# Designing a minibinder against a DUF5825 family protein

The target, a DUF5825 family protein from Nonomuraea: MTLTPDKADRADHADDLVGALGERPEDTLSFVRRLRDHLAEGVVPAWSHELPASLNWEMVCHLPPPSGTGDDADRWRRRFRIGLCYYRQGPGFIQVKDLREEPVTLLLDDPSVVDVFVRCLEPTSLRLLSADEAAAAEALLNERLLLRLGDFVVTLPYRMKRWPIPAYAV

The starting binder, 63 residues long: MTDKEALEEFKKIIGLYYSNPKNHKEATRLFRELYSKATEKQREKLMKYFENLTSKEIYKLAQ

Co-folded model of the target and the binder:
């Protein structure tokens, strides 16, 4: 039965997410994750999907903004730049730099917080967390490092690809 | 412990961490030992150093 999986010939792509993005919180968070991961690879994709009005653009302004018009889209585009909110991982810790509002540099070195940060790099149901994991998630939510939509969360900072230019290198 | 000694130990730990995934547990243990001995100023300097590391520097440390 199946004649053709719909997309095969036209092989398009990220655009296939438009309907899914508008329906469930986990679909929106999966899209946010894709933006985060593209940015981690140095890619700033163009996109124009509508996102739910409940999504606060200021929480995600460090991620590639939509094309198109509208006050929030314009503000997001004006705010966005590389390096607004990212992390690097070291031995037993994660260092986060967050410039979305007042500059903050955080060291995450509690094992449960590090584990939850990493686990939530994939959208994660809060209902599946143990009590210790839920406490770690709450701490990360308070630091604005998780985005919550409904019962789901996703980790917001993107992985920093190499390199800040050292000051002496100009 | 001097600032120079703390930084040199941190560099060794970073190199150990990135040299092979099987070293992650030992590098984590060594980092926690170092960080617990470090003063607040030393901790700030270590984190500033890490913030500015490049991939080339990490590769060299992991040699």
């Amino acid at each position: 039965m199946t004649l053709t999986p719909d997309k095969a010939d036209r092989a398009d792509h990220a655009d296939d997410l438009v309907g899914a993005l508008g329906e469930r919180p986990e679909d929106t968070l999966s899209f946010v994750r894709r933006l985060r991961d593209h940015l981690a690879e140095g890619v700033v994709p163009a996109w124009s999907h509508e996102l739910p009005a409940s999504l606060n653009w200021e929480m995600v302004c460090h991620l590639p903004p939509p094309s198109g018009t509208g006050d929030d889209a314009d503000r997001w585009r004006r705010r966005f730049r590389i390096g607004l909110c990212y992390y690097r991982q070291g031995p037993g810790f994660i260092q986060v730099k967050d410039l979305r509002e007042e500059p903050v540099t955080l060291l995450l070195d509690d094992p449960s917080v590090v584990d939850v940060f990493v686990r939530c790099l994939e959208p994660t149901s809060l209902r599946l967390l143990s009590a210790d994991e839920a406490a770690a998630a709450e701490a990360l939510l308070n630091e604005r490092l998780l985005l919550r939509l409904g019962d789901f969360v996703v980790t917001l900072p993107y992985r920093m690809k190499r390199w800040p230019i050292p000051a002496y290198a100009v | 412990m001097t600032d120079k000694e703390a930084l040199e130990e941190f560099k060794k730990i970073i190199g150990l961490y990135y040299s092979n995934p099987k070293n992650h547990k030992e590098a984590t243990r060594l980092f926690r030992e170092l960080y617990s001995k470090a003063t607040e100023k030393q901790r700030e300097k270590l984190m500033k150093y890490f913030e500015n590391l490049t991939s080339k520097e990490i590769y060299k440390l992991a040699q």

The target's site includes strand residues R88, F93, Q95, K97 and L107, a turn at P91 and G92, and loops carrying D109 and W163. Every structure and binding outcome here comes from computation, not experiment. All mutations are in the binder, and each trial modifies the best design so far and is judged against it.

## The binder's loop and flanking helices

Problem: Trial 1 makes L53->D in the loop after helix 3. How does a charge fare there?

Solution: Predicted affinity decreases sharply, and the mutation is dropped. L53 has a backbone hydrogen bond to target R88, whereas the variant cannot be placed reliably on the target. Aspartate keeps the same backbone atoms, so the trouble probably lies in replacing a hydrophobic side chain with a charged one.

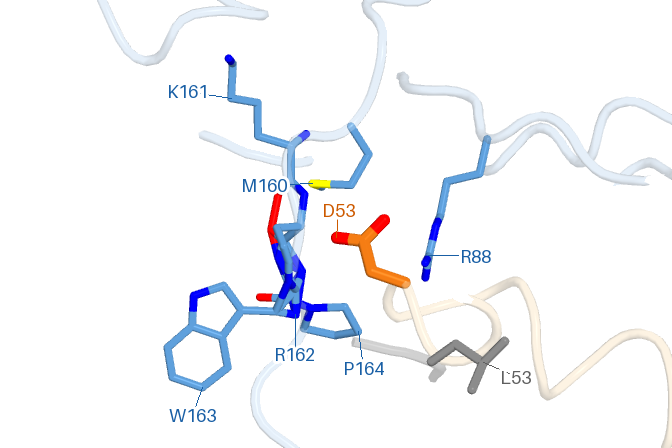
L53->D overlaid on the earlier pose near target R88 and W163, with the old side chain gray, the new one orange and target residues blue. Each close-up shows one of several predicted models, with close polar atoms joined by dashes; the text counts only contacts that most of the models share.

Problem: What does A27->I, in helix 2, do in trial 2?

Solution: Predicted affinity holds steady, so A27 stays. Both side chains merely graze target P91, suggesting that the extra bulk finds little to grip. Elsewhere, binder Y35 loses its packing against target L107.

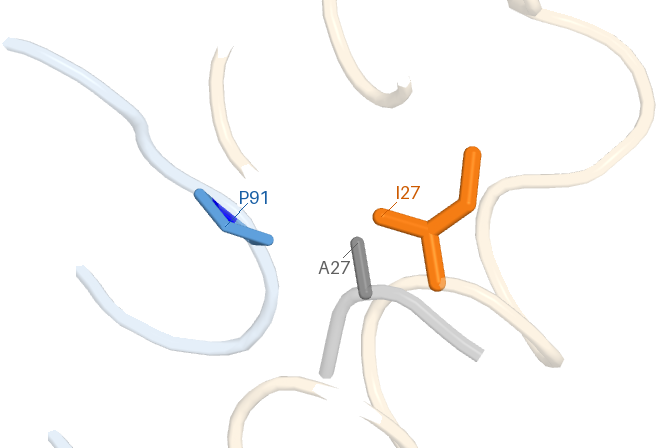
A27->I beside target P91.

Problem: Trial 3 pairs A6->T in helix 1 with S55->G in helix 4. What follows?

Solution: There is no real change in predicted affinity, and neither is kept. Position 6 has no lasting contact either way. S55 only brushes target R162 and W163, and glycine still brushes W163, so little seems to be at stake in this pose.

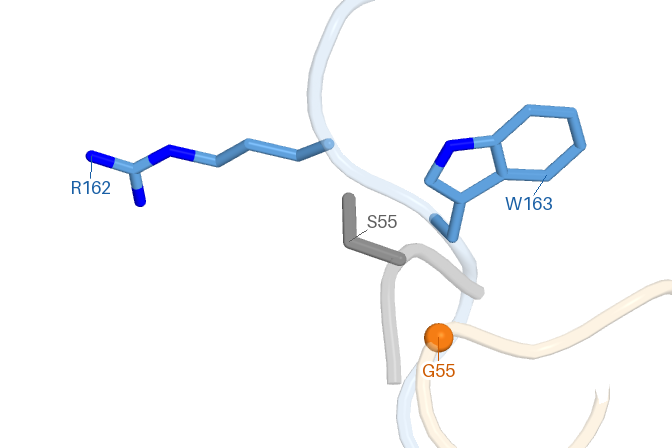
S55->G near target R162 and W163.

## Across the target's strands

Problem: Trial 4 makes Y35->W in helix 2 and E51->D in helix 3. How does the pair do?

Solution: Predicted affinity increases, and both carry forward. W35 keeps tyrosine's packing on target L107 and adds a hydrogen bond to target D109, presumably through its ring NH. The shorter D51 retains the salt bridge to target K97 and rests against target Q95, though the backbone bond to target R88 goes. Binder F31 gains contact with target G92, while binder M47 loses a backbone bond to Q95. Either mutation could account for the gain.

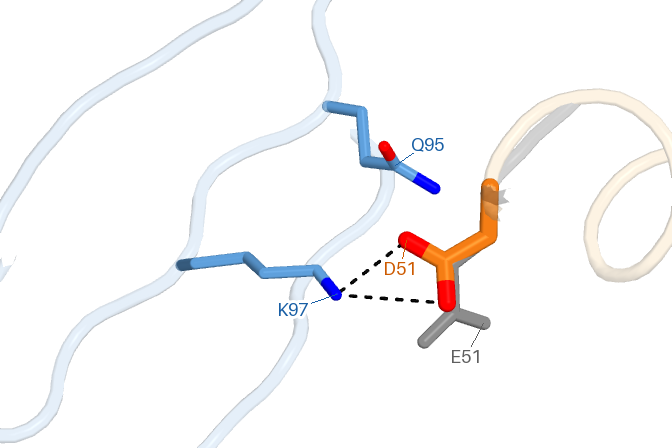
E51->D with target Q95 and K97, the old binder overlaid on the new pose.

Problem: What happens when trial 5 combines F50->Y and D51->E in helix 3 with S55->G?

Solution: A large decrease in predicted affinity rules the set out. No dependable pose emerges. In the best design so far, F50 lies against target R88, F93 and Q95, D51 pairs with target K97, and S55 now hydrogen-bonds to the backbone of target W163. Glycine may cost more in this setting, but the three effects cannot be separated.

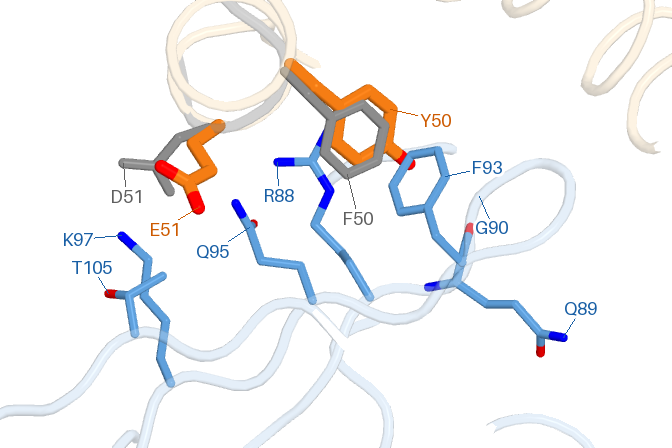
F50->Y and D51->E overlaid on the earlier pose, near target R88, F93, Q95 and K97.

Problem: Trial 6 tries I13->W in helix 1 with F31->Y and W35->Y in helix 2. What do these aromatics bring?

Solution: Predicted affinity decreases steeply, and all three are discarded. The variant's position is uncertain. I13 and F31 both rest on target P91, where a bulky ring or an added hydroxyl might not fit. Position 35 also returns to a residue that made no bond to target D109.

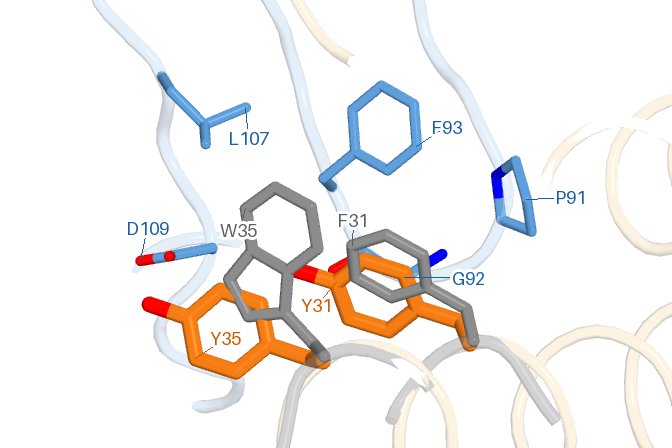
F31->Y and W35->Y overlaid on the earlier pose, near target P91, F93, L107 and D109.

Problem: Can isoleucine stand in for phenylalanine in trial 7, F31->I?

Solution: Predicted affinity decreases greatly, so F31 remains. Its ring spans target P91, G92 and F93, while isoleucine reaches only P91. Binder I14 picks up P91, but binder W35 leaves target L107. This single mutation suggests that the broad, flat ring matters beyond hydrophobicity alone.

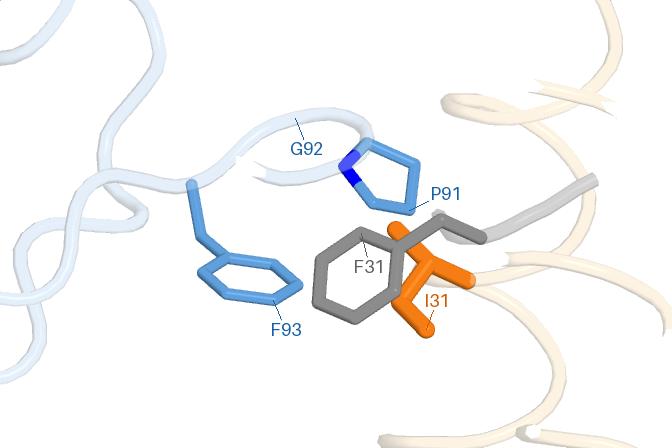
F31->I against target P91, G92 and F93.

Problem: Trial 8 brings together H24->N in helix 2 with E44->K and F50->Y in helix 3. What is the result?

Solution: The three increase predicted affinity and are adopted. Positions 24 and 44 have no stable target contact before or after. Y50 keeps the packing on target R88, F93 and Q95 but loses a backbone bond to R88. Binder I14 now meets target P91, binder D51 hydrogen-bonds to Q95, and binder I58 meets target W163. A subtle repositioning may explain the gain, though no one mutation can be credited. Tyrosine at 50 is evidently tolerated, despite trial 5.

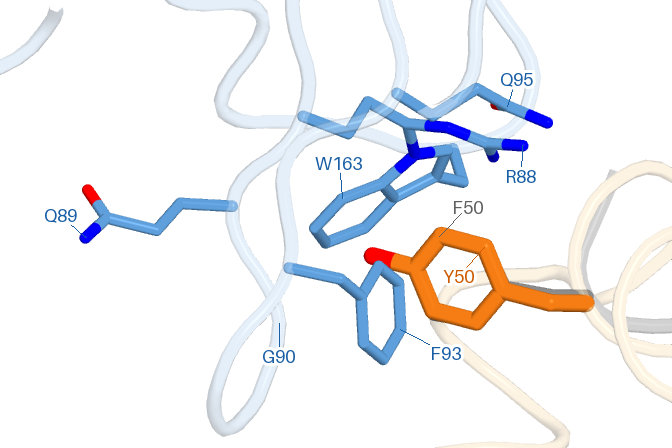
F50->Y among target R88, F93, Q95 and W163.

## Around the P91 turn

Problem: How does trial 9 fare with Y17->L in helix 1, M47->K in helix 3 and K56->G in helix 4?

Solution: The decrease in predicted affinity is large, and none is retained. L17 keeps target G90 and P91 but loses target Q89. K47 still touches target L107 and forms a salt bridge with target D109, yet gives up methionine's packing on target F93. Position 56 has no persistent contact. Binder I14 and Y50 also lose target P91 and R88, respectively. The new charge pair apparently cannot offset these losses.

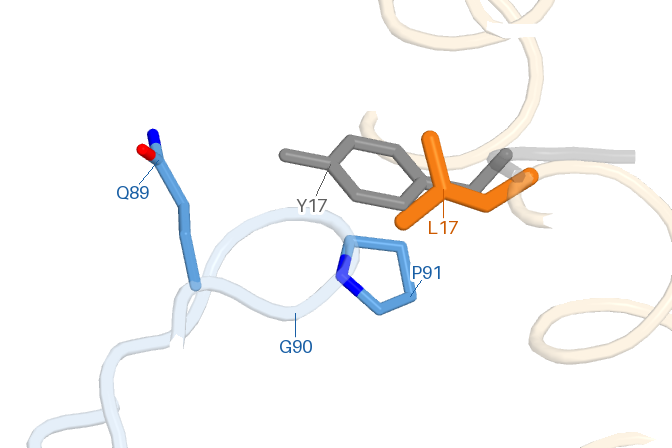
Y17->L beside target Q89, G90 and P91.

Problem: Trial 10 changes neighbours in helix 1, Y17->M and Y18->W. Where does that lead?

Solution: Predicted affinity decreases, and both tyrosines stay. Like leucine, M17 covers target G90 and P91 but misses target Q89. W18 lacks tyrosine's hydroxyl and loses the hydrogen bond to the Q89 backbone. Binder Y50 gains such a bond, seemingly without making up the difference.

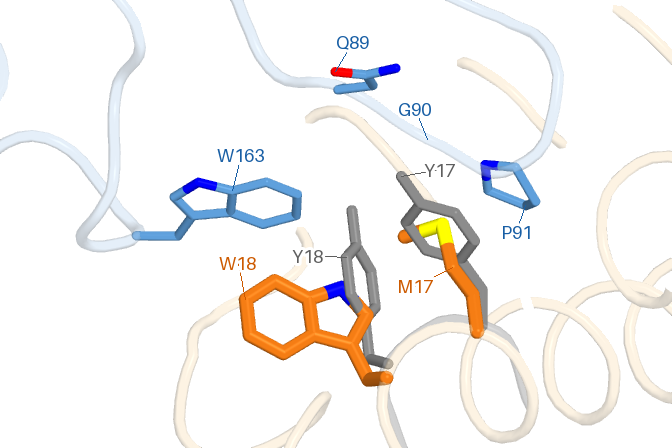
Y17->M and Y18->W near target Q89, G90, P91 and W163.

## Along the W163 loop

Problem: What does S55->E, in helix 4, do alone in trial 11?

Solution: An increase in predicted affinity makes this the best design so far. Serine hydrogen-bonds to the backbone of target W163. Glutamate instead packs against W163 and makes a backbone-to-backbone bond with target P164, while binder I14 gains target F93. No salt bridge appears, so the longer side chain's packing is a likelier explanation than its charge.

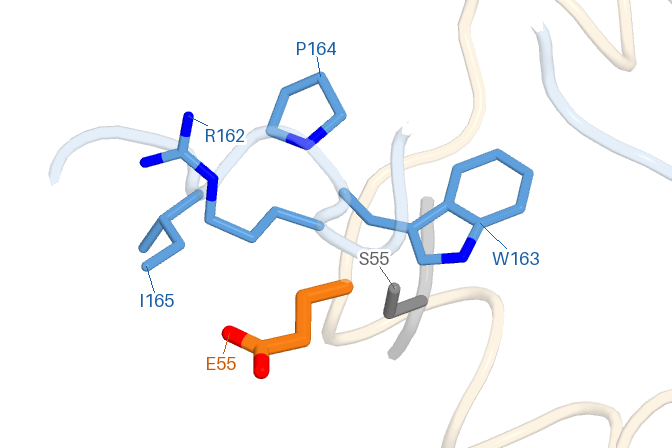
S55->E alongside target R162, W163, P164 and I165.

Problem: Trial 12 makes F10->M in helix 1, R32->S in helix 2 and I58->W in helix 4. How do they fare together?

Solution: Predicted affinity decreases substantially, and the set is rejected. M10 still contacts target F93, and W58 still contacts target W163, but the short S32 loses arginine's packing on target P111. Binder T28 and W35 gain target P91 and L107, respectively, while binder I14 loses P91 and F93 and binder Y17 loses target Q89. Helix 1 may sit less snugly, though the cause is not isolated.

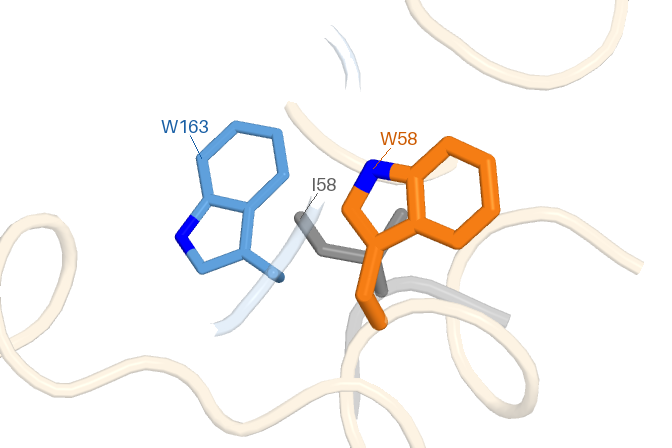
I58->W next to target W163.

## Helices 2 and 3 and their surroundings

Problem: Does R43->H, in helix 3, matter in trial 13?

Solution: Predicted affinity is essentially unchanged, and R43 is left in place. Neither residue holds a contact with the target. Binder W35 regains target L107 as binder I14 loses target F93, perhaps an even trade.

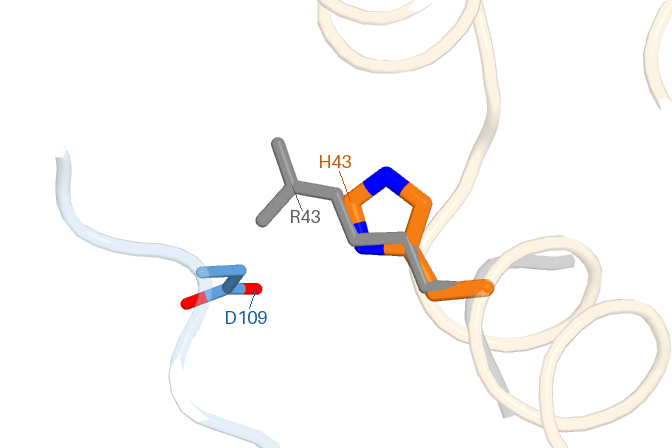
R43->H near target D109.

Problem: What comes of trial 14, with D51->Y plus L53->I and T54->S in the following loop?

Solution: This combination decreases predicted affinity by a wide margin and is set aside. Y51 packs on target Q95 and hydrogen-bonds to target K97, but a neutral side chain cannot keep the salt bridge. I53 preserves leucine's current contact with target W163. S54, a methyl group smaller than threonine, loses target P166. Binder I14 and Y17 also shed contacts, so several losses may add up.

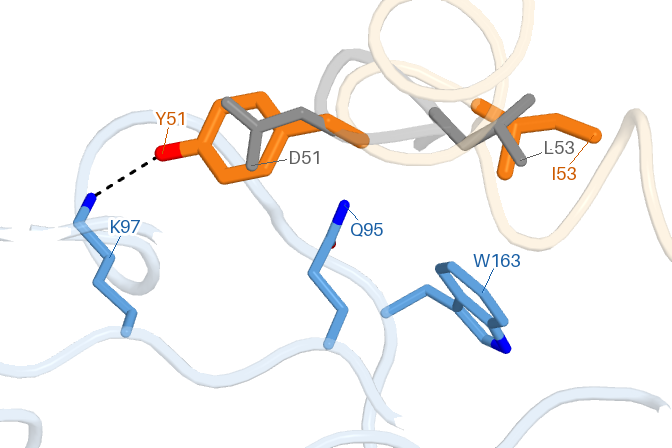
D51->Y and L53->I with target Q95, K97 and W163.

Problem: Trial 15 enlarges two helix 2 residues, A27->Y and T28->R. What is the effect?

Solution: Predicted affinity decreases, so neither is taken up. Y27 packs on target P91, which alanine only skims. However, R28 barely reaches P91 and forfeits threonine's packing and hydrogen bond at target G92. Binder Y17 gains a bond to target Q89, but binder I14 loses its packing and binder E55 its bond to target P164. The tight turn may suit a small polar side chain at 28.

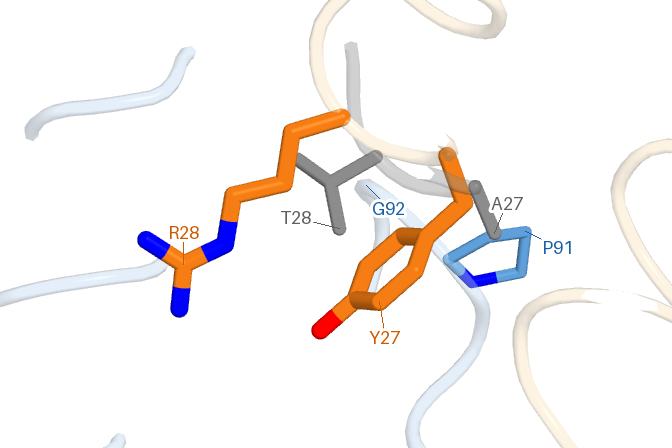
A27->Y and T28->R at target P91 and G92.

Problem: How do D51->F and K56->M do in trial 16?

Solution: They decrease predicted affinity and are not kept. F51 lies against target Q95, K97 and T105 but loses aspartate's hydrogen bond and salt bridge. M56 drops lysine's faint contacts with target P166 and Y168, and binder I14 and Y17 again lose packing. Together with trial 14, this suggests that a ring is a poor substitute for an acid at 51.

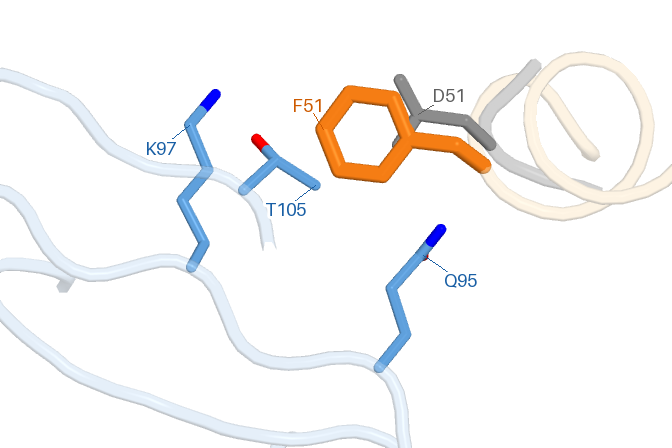
D51->F against target Q95, K97 and T105.

## What the target wants

The best design overall comes from trial 11: MTDKEALEEFKKIIGLYYSNPKNNKEATRLFRELWSKATEKQRKKLMKYYDNLTEKEIYKLAQ

It carries H24->N, Y35->W, E44->K, F50->Y, E51->D and S55->E. Its predicted affinity is far higher than at the start, and its interface is modelled with confidence.

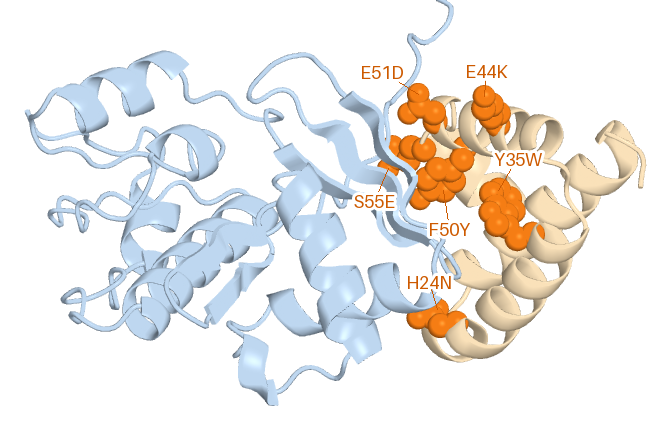
The final complex, with the target pale blue, the binder pale orange and side chains that differ from the start as orange spheres.

The predictions favor hydrophobic cover over target P91 and F93, supplied by binder F10, I13, I14, Y17, F31, M47 and Y50. The case for the ring at 31 is clearest. Around that patch they favor tyrosines at 17 and 18 for target Q89, threonine at 28 for target G92, tryptophan at 35 for target D109, and aspartate at 51 for target Q95 and K97. Along the target's W163 loop, they favor packing by binder L53, T54, E55 and I58.

They disfavor aspartate at 53 and isoleucine at 31. With less certainty, because the mutations came in groups, they also disfavor aromatics at 51, long or charged residues at 28, lysine at 47, and changes that pull helix 1 off the P91 turn.